Engineer: The target is thioredoxin from Aliicoccus persicus: MRNELSTTEVSSIIQSKSRVIIFGFAPICMTCEISHRMLKIVQETLKFKFYSIDLNYHQEWVQQEQLMSVPVLLLIEDGKIIDRIYAFRDVSYLFEKLENFTVDEQN

The starting nanobody, numbered sequentially along its chain, is: QVQLQESGGGLVEAGGSLRLSCLGSGLISSLESVGWFRQAPGKEREFVASIYISSGSTNYADSVKGRFTISRDNAKNTVYLQMSSLKPEDTAVYYCAGHRLGSLLVWGQGTQVTVSS

Predicted structure:
Amino acid sequence: MRNELSTTEVSSIIQSKSRVIIFGFAPICMTCEISHRMLKIVQETLKFKFYSIDLNYHQEWVQQEQLMSVPVLLLIEDGKIIDRIYAFRDVSYLFEKLENFTVDEQN
Amino acid sequence: QVQLQESGGGLVEAGGSLRLSCLGSGLISSLESVGWFRQAPGKEREFVASIYISSGSTNYADSVKGRFTISRDNAKNTVYLQMSSLKPEDTAVYYCAGHRLGSLLVWGQGTQVTVSS
Repeated sequence: MRNELSTTEVSSIIQSKSRVIIFGFAPICMTCEISHRMLKIVQETLKFKFYSIDLNYHQEWVQQEQLMSVPVLLLIEDGKIIDRIYAFRDVSYLFEKLENFTVDEQN
Repeated sequence: QVQLQESGGGLVEAGGSLRLSCLGSGLISSLESVGWFRQAPGKEREFVASIYISSGSTNYADSVKGRFTISRDNAKNTVYLQMSSLKPEDTAVYYCAGHRLGSLLVWGQGTQVTVSS
């Protein structure tokens, strides 16, 4: 996994799109690797875009948004975080959490 | 609540060696992983090396592979970074970080490494 967005790009993406999905990780996190793999499987079915960011490069944003741990999946609507998913569990769980959020993107 | 404290930084000539230590105030064995990061002036903090505490598995940034070795000594509650063949480009503040499941990373205060040509 690689940091895909600069701090400026995170701000720009969140402001320019109605719905954004961000996966927050750290490079010394084994559970992040496992969770990322599960998210990729769900992505193949639901056909959504997400961005992976290394939270070490986003320390001010982490503090401002009160992000508590890695990994974290962020559901962002109209520039605001509406859900913070820390427990990825399994593919079926992630599918349920994302299904309604990604359906609205078709419109 | 593990707190991390780095030591062993200093001034060294190019081609030289230095060993950094990361001492935990709580048991390092309670962490999933410990890693070293560095930040040069005007640059973002970057990953250097990590070790998974339970398995001993290690990872390295490409820029330090073959020159740096991360290791742990659970009895001394310490993680080490052995740096060899140092280059001026290795000049940075070096930070130790740890990850406990269900948390963000815990960071040390940093130790300065300066490599002179």

Analyst: Everything said here about structures and binding comes from computational prediction, not measurement.

Engineer: What does S33V/L101P do, in the binder's CDR1 and CDR3?

Analyst: It ranks better than the start and becomes the template. Valine keeps serine's contact with the target's I28 but loses the hydrogen bond to its backbone, and binder E32 loses one to the backbone of target M30. P101 gives up leucine's contact with target T31. Lost contacts don't explain a gain; perhaps valine suits nonpolar I28, or proline steadies the loop.

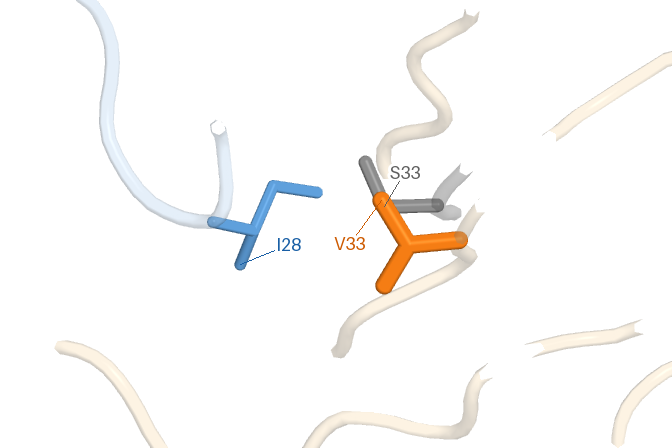
S33V beside target I28, with the old side chain gray, the new one orange and target residues blue. In every panel, a dashed line is a polar contact in that particular model; the text counts only contacts that most of the models share.

Engineer: And L105R, in CDR3?

Analyst: That scores far below the template. Leucine rests against the target's A26, P27 and I28, and with arginine the complex has no reliable placement. A long, charged side chain probably suits that nonpolar patch poorly.

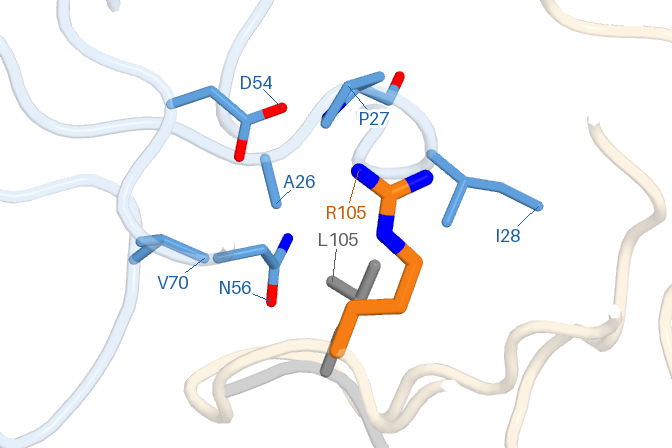
L105R with target A26, P27, I28, D54, N56 and V70.

Engineer: What about G98I/L105S, both in CDR3?

Analyst: By the model it is much less likely to bind, and its position is uncertain. G98 has no steady target contact, so isoleucine may crowd the loop, while serine offers the A26–I28 patch less nonpolar surface than leucine. Either could be responsible.

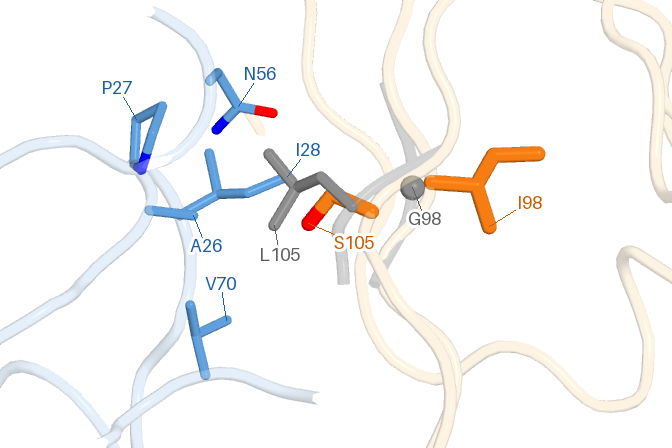
G98I/L105S overlaid on the template's pose, near target A26, P27, I28 and V70.

Engineer: How does S50Y/H99V fare, in CDR2 and CDR3?

Analyst: It ranks far worse. S50 only grazes the target's I28, while H99 lies against its C29 and V70. Tyrosine may be too large, or valine too short to replace the ring, but the variant docks too uncertainly to tell.

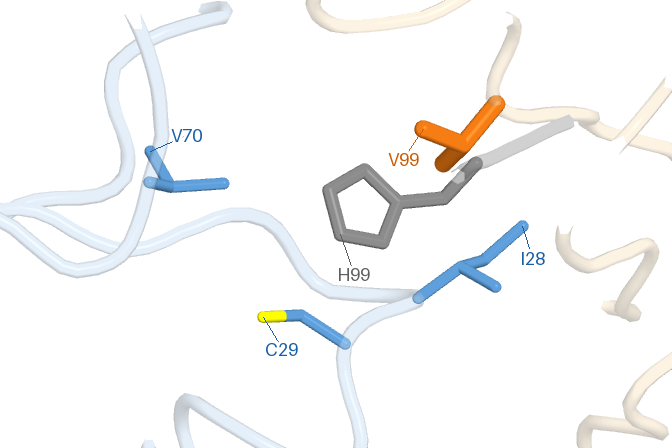
H99V with target I28, C29 and V70.

Engineer: G102Y on its own, in CDR3?

Analyst: It is expected to hurt greatly. Glycine brushes the target's M68 and S69; tyrosine brushes S69, V70 and Y86, and binder E44 gains contact with target Y57. These contacts don't explain the drop. The loop may need a backbone shape that glycine adopts more easily.

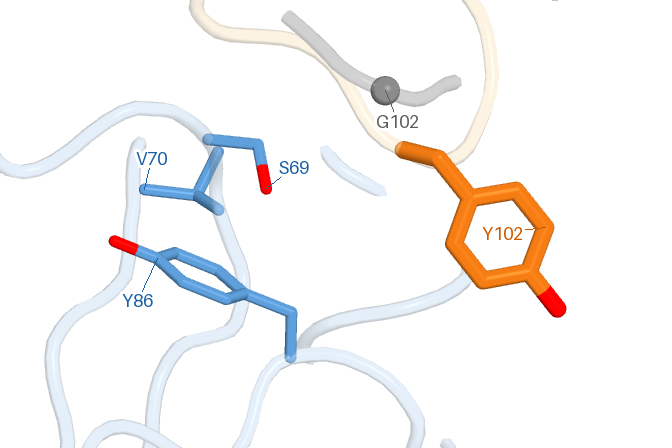
G102Y with target S69, V70 and Y86.

Engineer: What happens with Y52L, in CDR2?

Analyst: This variant scores above the template and replaces it. Both side chains lie against the target's M30, so the contact partner is unchanged. A smaller, wholly nonpolar leucine may simply fit the flexible methionine better.

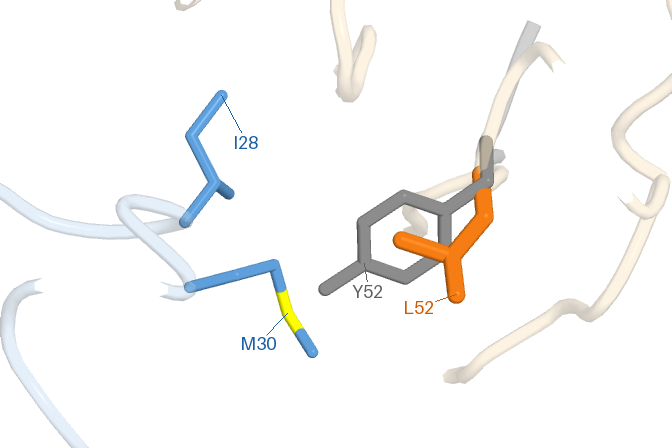
Y52L with target I28 and M30.

Engineer: And A97R/S103R, in CDR3?

Analyst: It scores far below the new template, with no dependable binding arrangement. A97 lightly touches the target's I28, and S103 forms a backbone-to-backbone hydrogen bond with its V70. Two large, charged side chains may be hard to accommodate beside these nonpolar residues.

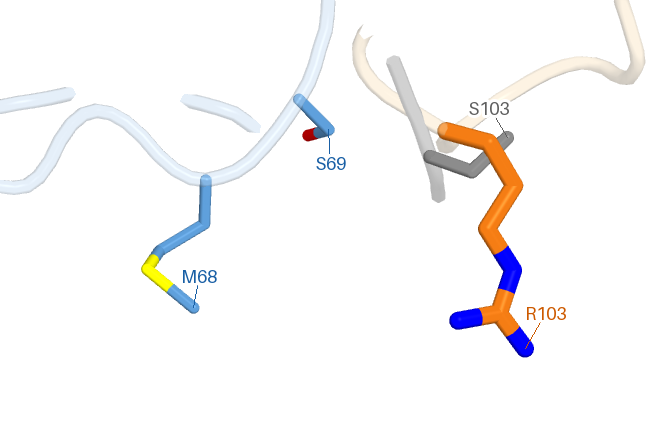
S103R with target M68 and S69.

Engineer: How about S50I/S103I?

Analyst: The pair ranks much worse, and the model cannot settle on a placement. Isoleucine could crowd the target's I28 from position 50, or disturb the backbone pairing of position 103 with target V70. Adding nonpolar bulk doesn't automatically help.

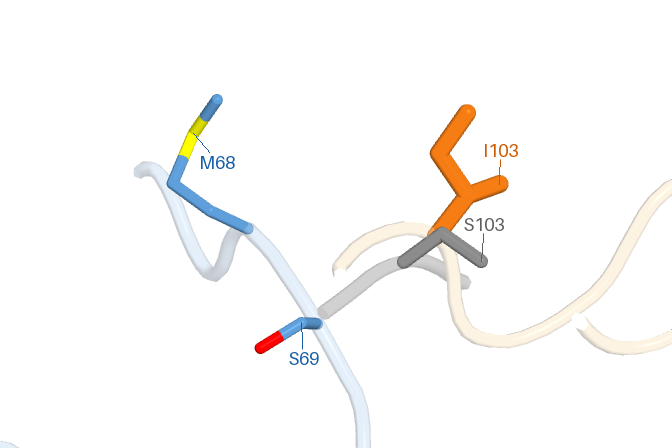
S50I/S103I overlaid on the template's pose, showing position 103 near target M68 and S69.

Engineer: What of G98D/L104K, in CDR3?

Analyst: Binding is far less likely, by the model, and the docking is unreliable. G98 skims the target's I28, and L104 lies along its M68 and S69. Both mutations bring charge to largely nonpolar surroundings, where shedding water is probably costly.

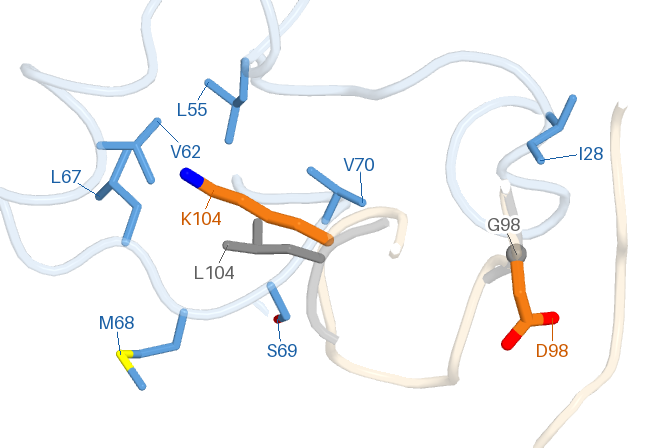
G98D/L104K overlaid on the template's pose, near target I28, V62, M68 and S69.

Engineer: And E32T/S103A, in CDR1 and CDR3?

Analyst: These are expected to hurt badly, leaving the pose in doubt. Threonine may not reach the target's M30 as glutamate's longer chain does. Alanine could still bond to target V70 through its backbone, but lacks a hydroxyl that might support the loop. The two effects can't be separated.

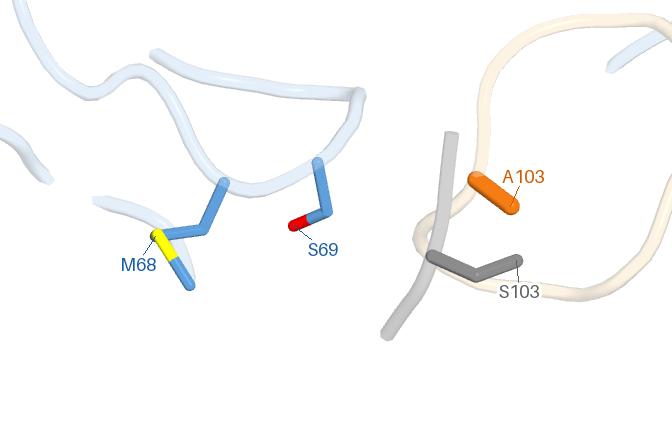
S103A with target M68 and S69.

Engineer: What does S103T/L105P give, in CDR3?

Analyst: It ranks better and is carried forward as the template. Threonine keeps both a hydroxyl and the backbone bond to the target's V70. Proline retains only target A26 of leucine's partners, but binder A97 and H99 now press against target I28, and binder V33 reaches target M30. Meanwhile binder F47 leaves I28, and binder W107 loses a hydrogen bond to target N56. The pair may stiffen and reseat CDR3, though neither mutation can take the credit alone.

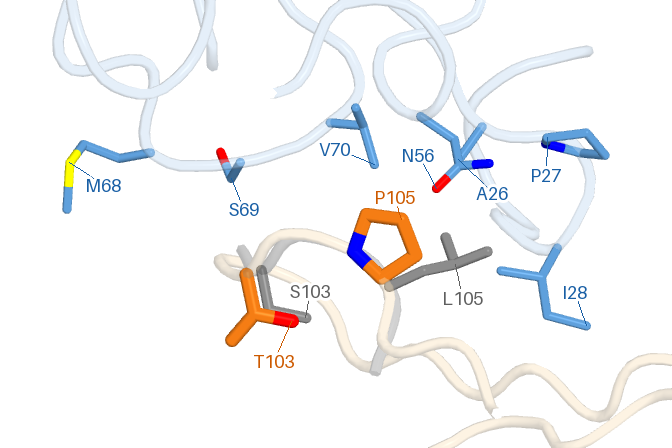
S103T/L105P with target A26, P27, I28, M68, S69 and V70.

Engineer: Then A97G/G98Y?

Analyst: That falls far below the template in score. Without alanine's methyl, position 97 only grazes the target's I28, and tyrosine at 98 touches it no more than glycine does. Binder E44 and R45 gain contacts with target Y57, but binder E32 leaves target M30. Weaker cover of I28 and M30 may contribute.

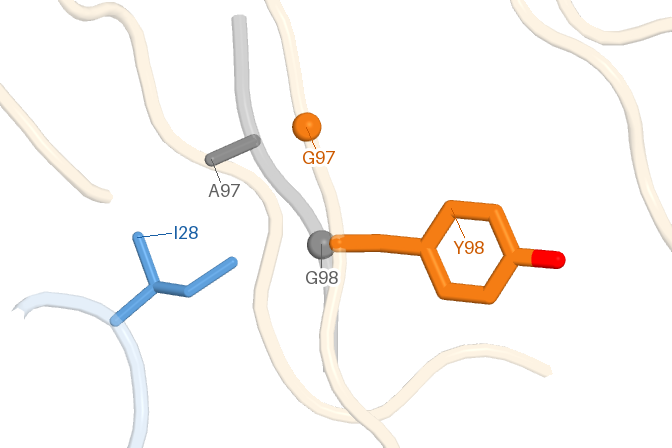
A97G/G98Y with target I28.

Engineer: How does P105W compare?

Analyst: It ranks far worse, with no trustworthy pose. Proline tucks against the target's A26, where tryptophan is probably too bulky. With the arginine result, this suggests that position 105 has limited room.

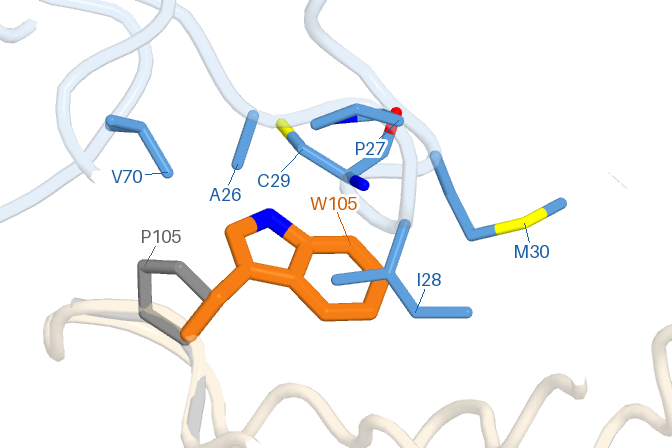
P105W overlaid on the template's pose, near target A26, P27, I28 and V70.

Engineer: And V33P, in CDR1?

Analyst: It is less likely to bind, by the model. Proline keeps valine's contacts with the target's I28 and M30, and binder P105 gains target V70, but neighboring binder E32 loses M30. Proline's constrained backbone may shift CDR1.

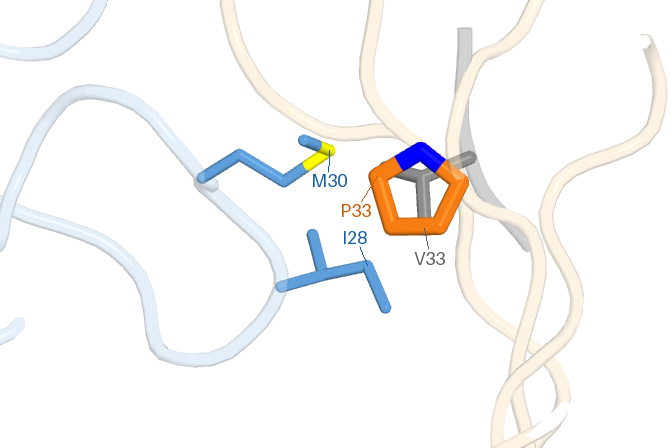
V33P with target I28 and M30.

Engineer: What does G98D do alone?

Analyst: It is expected to hurt a great deal. Aspartate loses glycine's faint contact with the target's I28. Binder P105 gains I28 and binder W107 regains its bond to target N56, but binder E32 and L104 lose target M30 and V62, respectively. A side chain here seems to rearrange the interface, and this mutation could by itself account for the G98D/L104K result.

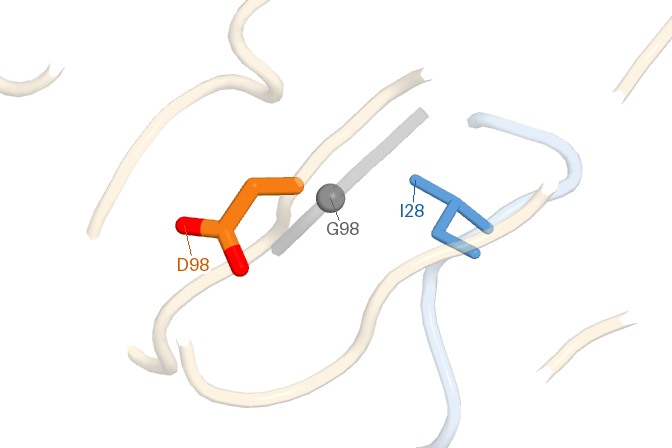
G98D with target I28.

Engineer: What about A97Y/L104F?

Analyst: It scores far below the template. Tyrosine keeps the target's I28 and adds P27, including a hydrogen bond to its backbone. Phenylalanine extends leucine's contacts with target V62, M68 and S69 to L55, L67 and V70, and binder F47, S50 and W107 also gain contacts. However, both backbone bonds disappear, from position 104 to M68 and from T103 to V70, while binder V33 loses target M30 and binder H99 loses I28. That backbone pairing may matter more than extra surface contact.

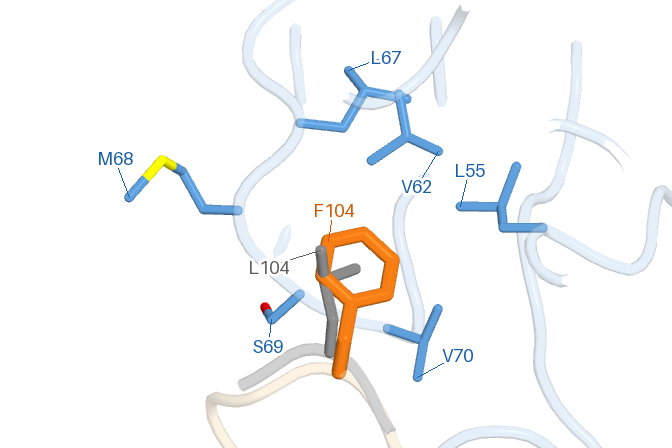
L104F with target L55, V62, L67, M68, S69 and V70.

Engineer: And H99I/G102S?

Analyst: This variant ranks much worse and cannot be placed with confidence. H99 spans the target's I28, C29 and V70, and branched isoleucine may not substitute for its flat ring. Serine also removes glycine's flexibility beside target M68 and S69, so the cause is ambiguous.

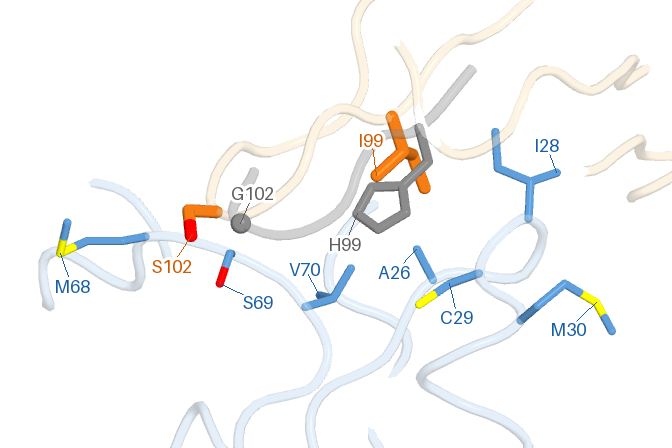
H99I/G102S with target I28, C29, M68, S69 and V70.

Engineer: How does G98N/G102L come out?

Analyst: By the model, it is far less likely to bind. Like the glycines, asparagine only skims the target's I28 and leucine its M68 and S69, while binder P105 gains I28 and target V70. The contacts offer no explanation, though strain in the loop is plausible.

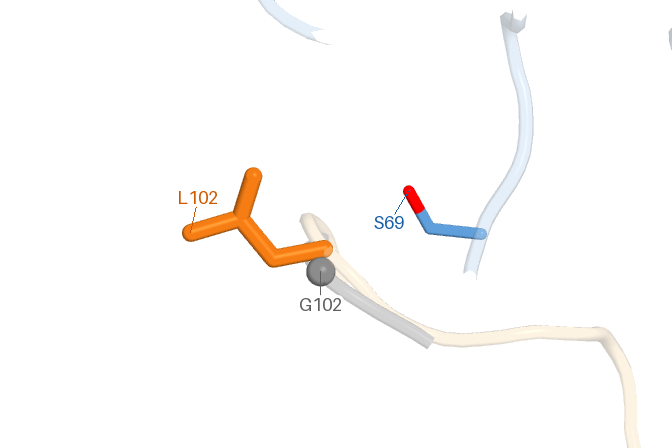
G102L with target S69.

Engineer: And E32V/A97V?

Analyst: Together they are expected to hurt severely, and the docking becomes uncertain. Valine at 32 may fall short of the target's M30, while valine at 97 may crowd its I28, where alanine already fits.

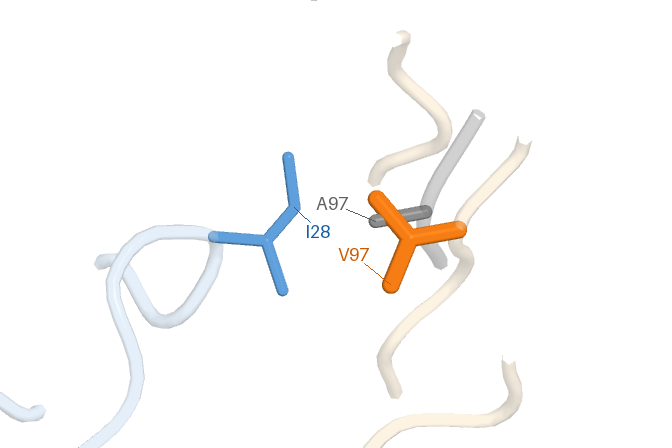
A97V with target I28.

Engineer: Which design is best overall?

Analyst: The template carrying S33V/Y52L/L101P/S103T/L105P ranks far better than the start and has a confidently predicted interface. Its sequence is: QVQLQESGGGLVEAGGSLRLSCLGSGLISSLEVVGWFRQAPGKEREFVASILISSGSTNYADSVKGRFTISRDNAKNTVYLQMSSLKPEDTAVYYCAGHRPGTLPVWGQGTQVTVSS

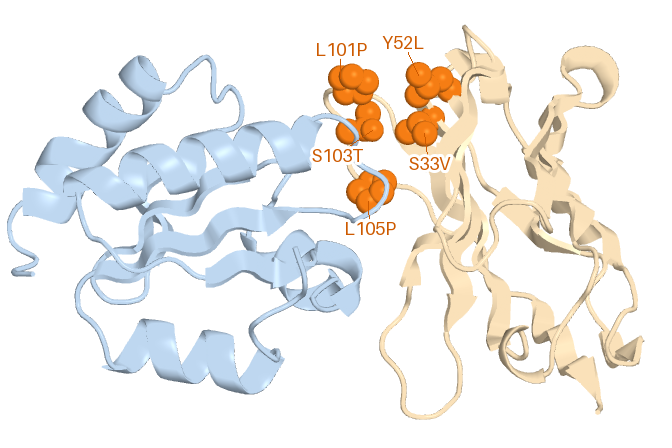
The final complex, with the target pale blue, the binder pale orange and side chains that differ from the start as orange spheres.

Engineer: So what does this target want from a binder?

Analyst: The predictions favor close, mostly nonpolar cover of the target's A26–M30 loop. Binder V33, F37, A97 and H99 surround I28; E32, V33 and L52 meet M30; and compact P105 rests on A26. They also favor backbone pairing of binder T103 and L104 with target V70 and M68, with a small hydroxyl side chain at 103 and leucine at 104. In the framework, R45 forms a salt bridge with target D54, and W107 lies against target P27 and N56.

The predictions argue for keeping binder G98 and G102, and against proline at 33 or arginine or tryptophan at 105. They also lean toward keeping E32, S50, A97 and H99, though those change only in paired mutations. Above all, they disfavor adding bulk or charge to CDR3, even where it brings new contacts.